Student: How does a binder cover a patch of greasy side chains when charged groups and polar backbone lie right beside them? The target is a DUF222 domain-containing protein from Nocardiaceae, and the design is a 78-residue minibinder.

Target: MAAPVVSLDALITAAREENRHAARKIAACYDFHLACIAQDAKHRQYSRYGRTEMALALSCSATVAEAYVSVGVALHTRLPLLKTAFEAGDIDLPRVTHSPTEP

Starting binder: SEYEKEKEEIKEEGKRIAEQFKEFIKENPDKAPEMEAFLEFFEAYFKEVKETLAKGASPASMLAHRILIRLFAVLLNR

Computed backbone of the complex, before any changes:
């Protein structure tokens, strides 16, 4: 089935913009994580508040915030080809399910 | 248990993606060097995933595994 030409271009553009913003969000989580590590090294303390601050800023659970950090670490340290495609907007960030894994 | 169900789902998805990469490489020898590089990264990552699942992954780790494995799946289908 063919879509109307006008709406298809706007849809494609919006989807790519959303994908790029999701990649930027993951990169920001990674950058904040690195800042927390640097802070911990400077003060010789465990930074237990970084995840809480991140979760509040993102309006998500601490579990989701931690997952985003883990994704960011993997992309930036071990998966450069995947990171490049993700940052280009070619790959969507999977929607976080609201499936409760907690009681 | 829900953890055991989620663990098995992640392992099966990762295995399926690795097989899809291998099949693509066999069918497309002109693109094989690029796809072999992606497969190598995926296999190293997936080995780490399986080890983490065997030790007991946190909910955050499970979610991160699903996200990264899904990113590979989308990349393969492009």
């Amino acid at each position: 089935m063919a879509a109307p030409v006008v709406s298809l271009d706007a849809l494609i553009t919006a989807a790519r913009e959303e994908n790029r913003h999701a990649a930027r969000k993951i990169a920001a989580c990674y950058d904040f994580h690195l800042a927390c590590i640097a802070q911990d090294a400077k003060h010789r303390q465990y930074s237990r508040y970084g995840r809480t601050e991140m979760a509040l800023a993102l309006s998500c659970s601490a579990t989701v915030a931690e997952a985003y950090v883990s994704v960011g670490v993997a992309l930036h340290t071990r998966l450069p080809l995947l990171k490049t495609a993700f940052e280009a907007g070619d790959i969507d960030l999977p929607r976080v399910t609201h499936s409760p894994t907690e009681p | 248990s829900e953890y055991e169900k989620e663990k098995e789902e992640i392992k099966e998805e990762g295995k399926r993606i690795a097989e899809q990469f291998k099949e693509f490489i066999k069918e497309n020898p002109d693109k094989a060097p690029e796809m072999e590089a992606f497969l190598e990264f995926f296999e190293a990552y997936f080995k780490e995933v399986k080890e983490t699942l065997a030790k007991g992954a946190s909910p955050a780790s499970m979610l991160a595994h699903r996200i990264l494995i899904r990113l590979f799946a989308v990349l393969l289908n492009r």

Tutor: Burying nonpolar surface is generally favorable, but polar groups taken out of water need new partners. The binder meets this site with its second and third helices. All structures and binding effects here are inferred by computation, not observed.

Student: What does L68S, in the binder's third helix, do?

Tutor: Predicted affinity is far lower, so the start remains the parent. Leucine rests against the target's V71, A74 and L75, while the serine variant yields no reliable bound structure. A small polar side chain probably cannot cover that hydrophobic patch.

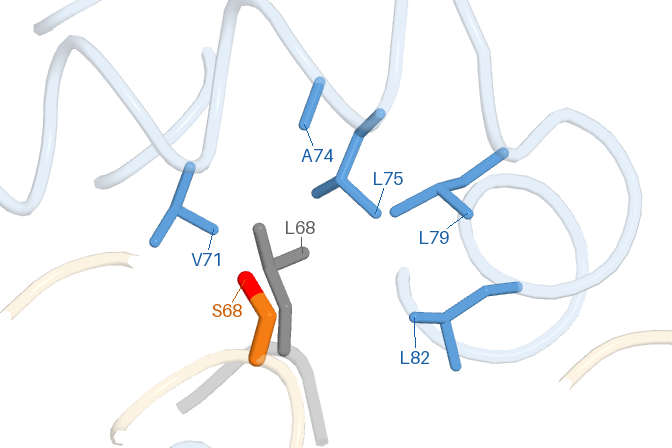
L68S near target V71, A74 and L75, with the old side chain gray, the new one orange and target residues blue. Here and below, any dashes link polar atoms that lie close in one sampled model; the text goes by what most predictions agree on, which may be fewer bonds.

Student: And R70E, on the same helix?

Tutor: Predicted binding is greatly improved, and this becomes the parent. Both side chains touch target P94, and binder Y45 gains contact with target L79. The charge reversal may help the binder settle differently, but the local contacts don't explain so large a gain.

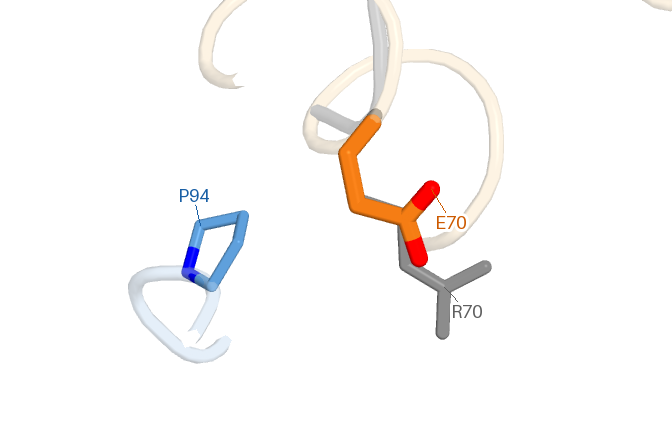
R70E beside target P94.

Student: What about F41E, in the second helix?

Tutor: It is predicted to bind more tightly, and is carried forward. Phenylalanine lies against target R78, P80 and L81. Glutamate touches target L79 and L81 and hydrogen-bonds to the backbone of L81 and L82. Its carboxylate probably satisfies exposed amide groups near the start of that target helix.

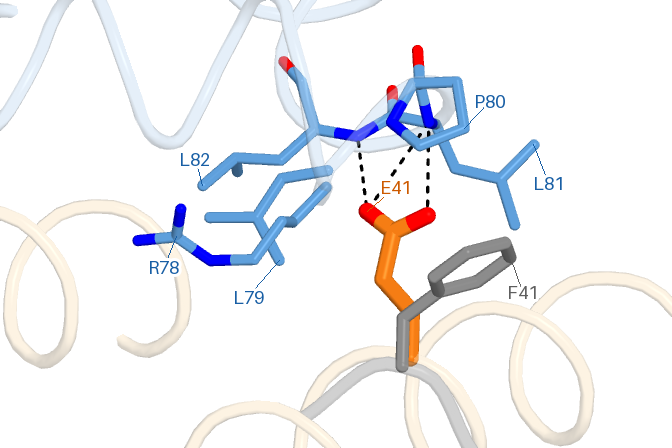
F41E with target R78 through L82.

Student: How does V74Q, in the third helix, fare?

Tutor: Predicted affinity is higher, so it joins the parent. Glutamine keeps valine's contact with target I91 and reaches D92, hydrogen-bonding to its backbone. Binder L75 also gains contact with target L82. A longer, polar side chain seems suited to this target loop, where backbone groups are available.

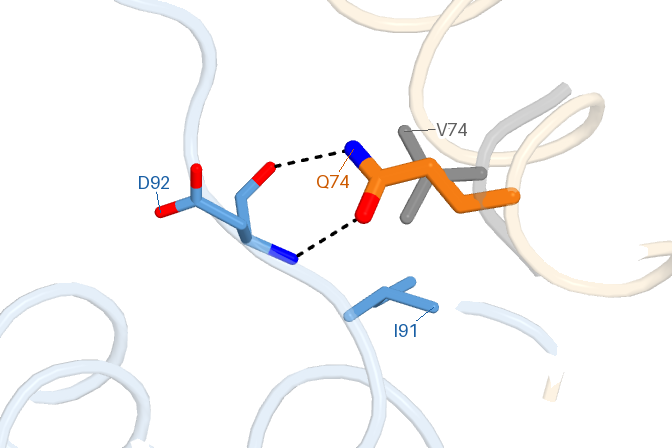
V74Q beside target I91 and D92.

Student: What happens with F38M, in the second helix?

Tutor: Predicted binding is essentially unchanged, and the parent stays. Methionine covers target L81 as phenylalanine does, suggesting that the ring is dispensable.

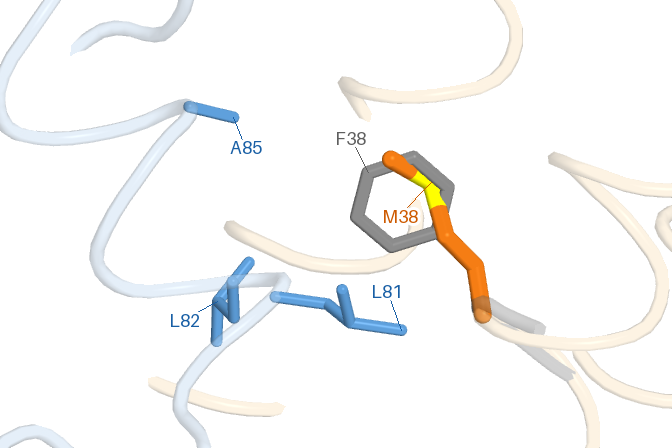
F38M near target L81, L82 and A85.

Student: And Y45V, further along that helix?

Tutor: Predicted affinity is about the same, so tyrosine stays. The smaller valine still reaches target L79. Binder L68 trades target L75 and L79 for A74, apparently at little net cost.

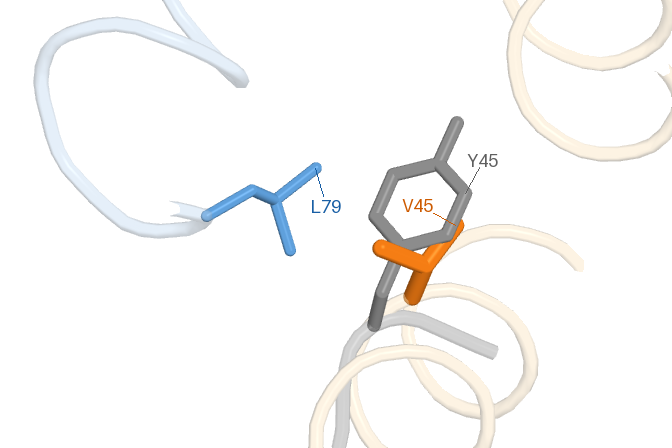
Y45V beside target L79.

Student: What does R78M do at the binder's tail?

Tutor: It leaves predicted binding much as it is, and isn't kept. Arginine's salt bridge to target D90 gives way to simple packing against that residue. An ion pair at a chain end may be worth little because water competes for both charges.

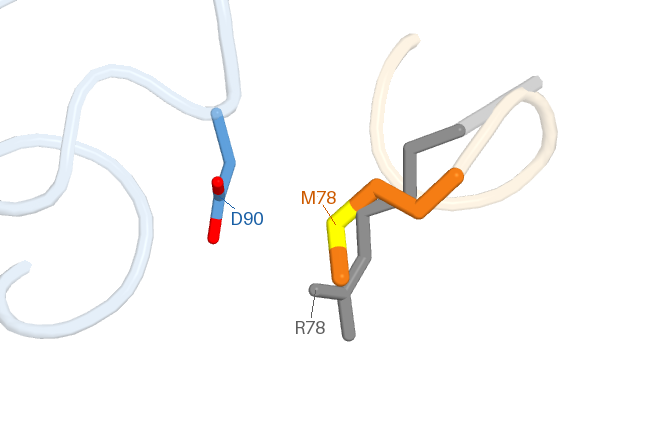
Binder R78M beside target D90.

Student: How about E6K, in the first helix?

Tutor: Predicted affinity hardly moves, and glutamate remains. It only grazes target H98, and lysine finds no lasting contact, so the position is probably too peripheral for its charge to matter.

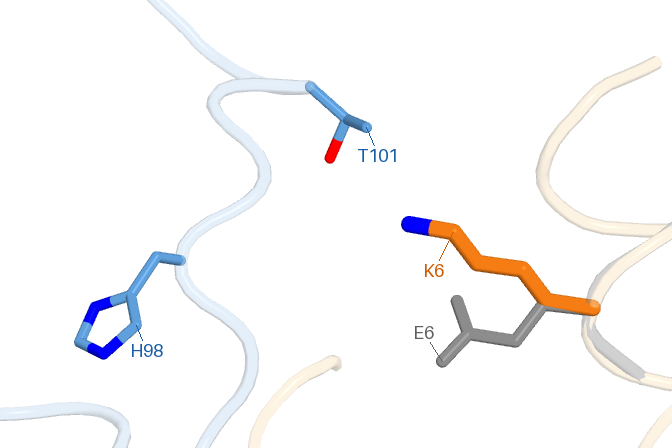
E6K with target H98 and T101.

Student: The next round adds a hydroxyl in the third helix, F72Y. What follows?

Tutor: Predicted binding is about level with the parent, which stays. Phenylalanine touches target L79 and L82. Tyrosine keeps only L82, which binder L75 no longer touches. The contacts don't explain why these losses are tolerated.

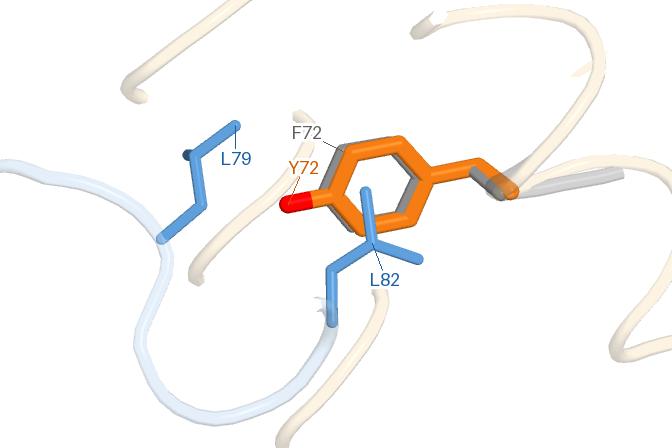
F72Y beside target L79 and L82.

Student: And E41W, back in the second helix?

Tutor: That variant is predicted to bind far more weakly, so glutamate is retained. Tryptophan lies against target P80 and L81 but loses the backbone hydrogen bonds, while binder L68 shifts from target L79 to A74. Both aromatic residues tried here trail glutamate, suggesting that accepting those bonds matters more than hydrophobic bulk.

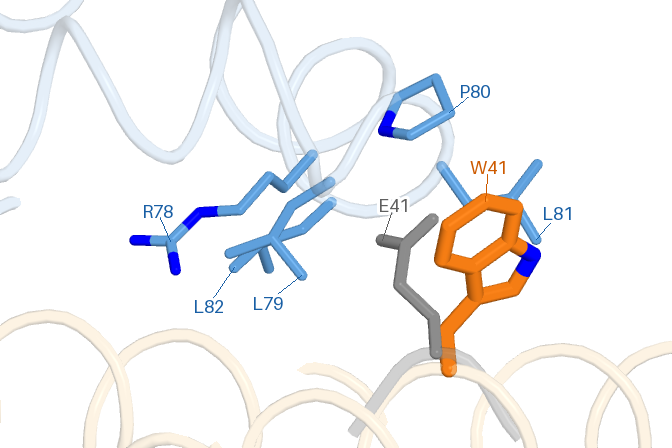
E41W with target R78 through L82.

Student: What does L63M do in the third helix?

Tutor: Predicted affinity is similar, and the parent stands. Both side chains meet target V64, A67 and V96, so flexible methionine appears to offer equivalent nonpolar cover.

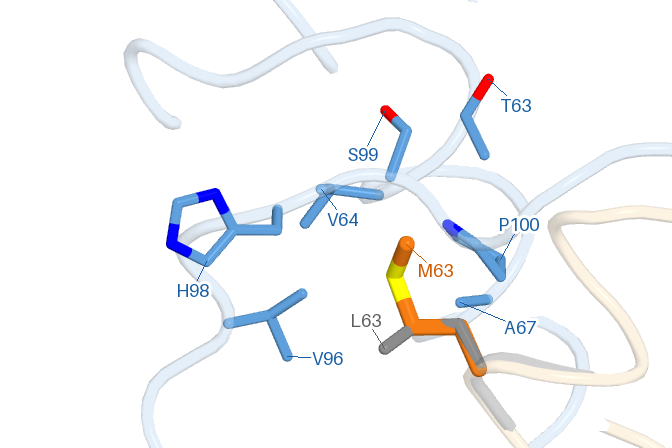
L63M among target V64, A67 and V96.

Student: And L63I?

Tutor: Predicted binding is again about unchanged, so leucine stays. Isoleucine, branched nearer the backbone, keeps target A67 and V96 but loses V64. Binder A60 gains contact with target A67, which may compensate.

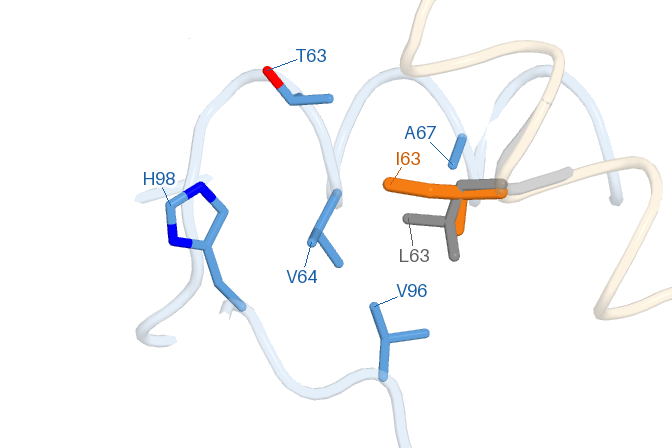
L63I among target V64, A67 and V96.

Student: What about shortening a second-helix side chain with E48S?

Tutor: There is no clear change in predicted affinity, and the mutation is set aside. Glutamate packs against target R78 and forms a salt bridge with it. Serine offers that arginine a hydrogen bond, which seems an adequate substitute.

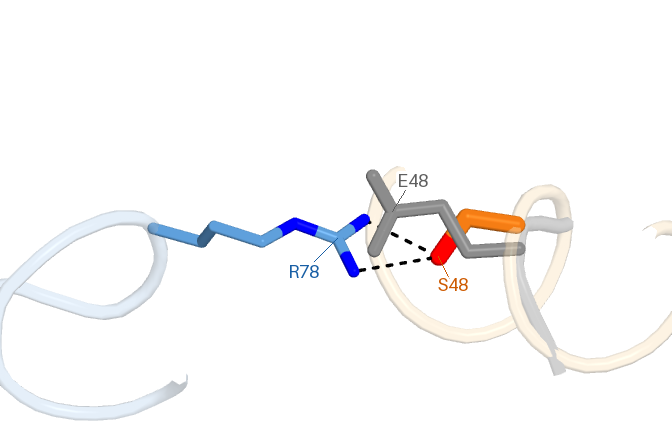
E48S beside target R78.

Student: How does F38H compare with the parent?

Tutor: It is predicted to bind about as tightly, and isn't adopted. Histidine's more polar ring still lies against target L81, so this contact apparently tolerates some polarity.

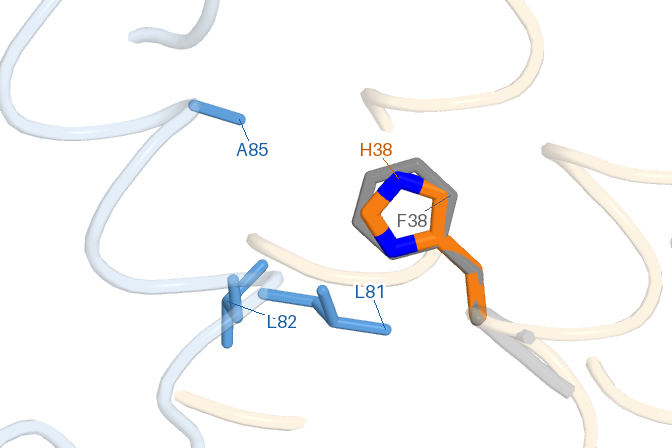
F38H near target L81, L82 and A85.

Student: And F38L?

Tutor: Predicted binding holds steady, so phenylalanine remains. Leucine also touches target L81. Every residue tried here supplies that contact, which may be why none stands out.

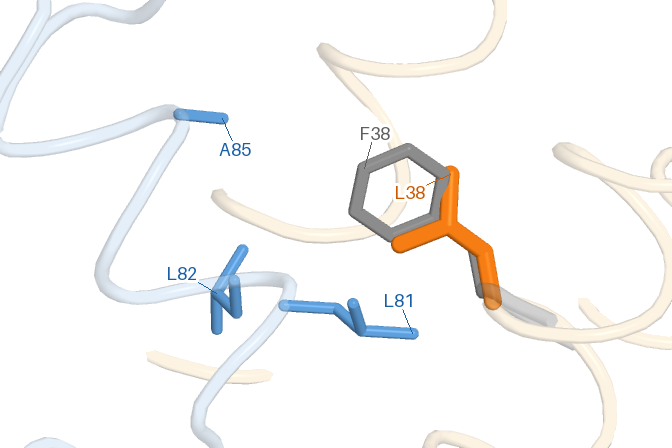
F38L near target L81, L82 and A85.

Student: What does P59Y do, early in the third helix?

Tutor: Predicted affinity is roughly unchanged, and proline is kept. It just brushes target T63, whereas tyrosine reaches P103. That residue ends the target chain and may be too mobile to reward the contact.

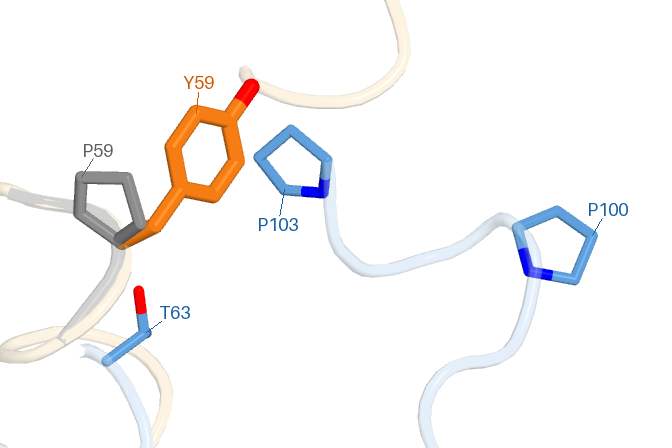
P59Y with target T63, P100 and P103.

Student: Which design comes out best overall?

Tutor: The one carrying R70E, F41E and V74Q. Its interface is modelled with confidence, and its predicted affinity is far higher than the start's.

Final binder: SEYEKEKEEIKEEGKRIAEQFKEFIKENPDKAPEMEAFLEEFEAYFKEVKETLAKGASPASMLAHRILIELFAQLLNR

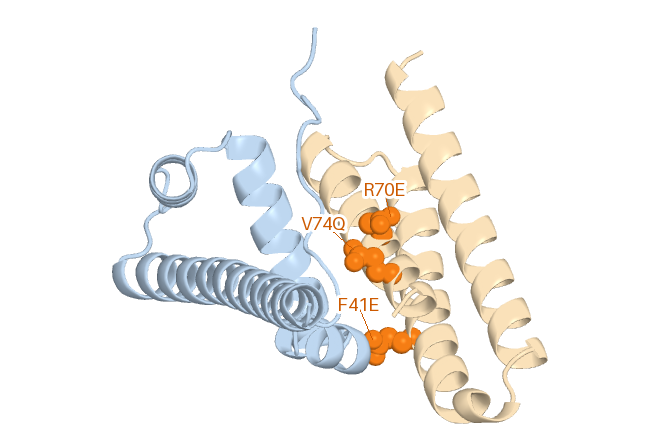
The final complex, with the target pale blue, the binder pale orange and the side chains from F41E, R70E and V74Q as orange spheres.

Student: So what does this target want from a binder?

Tutor: The predictions favor a hydrophobic third-helix face, with binder L63, I67, L68, L71, F72 and L75 covering the target's nonpolar patch. Of these, I67, L71 and L75 are implicated by contacts alone. Around that face, the predictions favor polar side chains that reach target backbone: glutamate at binder position 41 for target L81 and L82, and glutamine at 74 for target D92. They also strongly prefer glutamate to arginine at binder position 70, for unclear reasons.

Binder positions 6, 38, 45, 48, 59, 63, 72 and 78 accept the mutations tried without a clear predicted gain. What to avoid is a small polar residue like serine at 68, or a bulky aromatic at 41.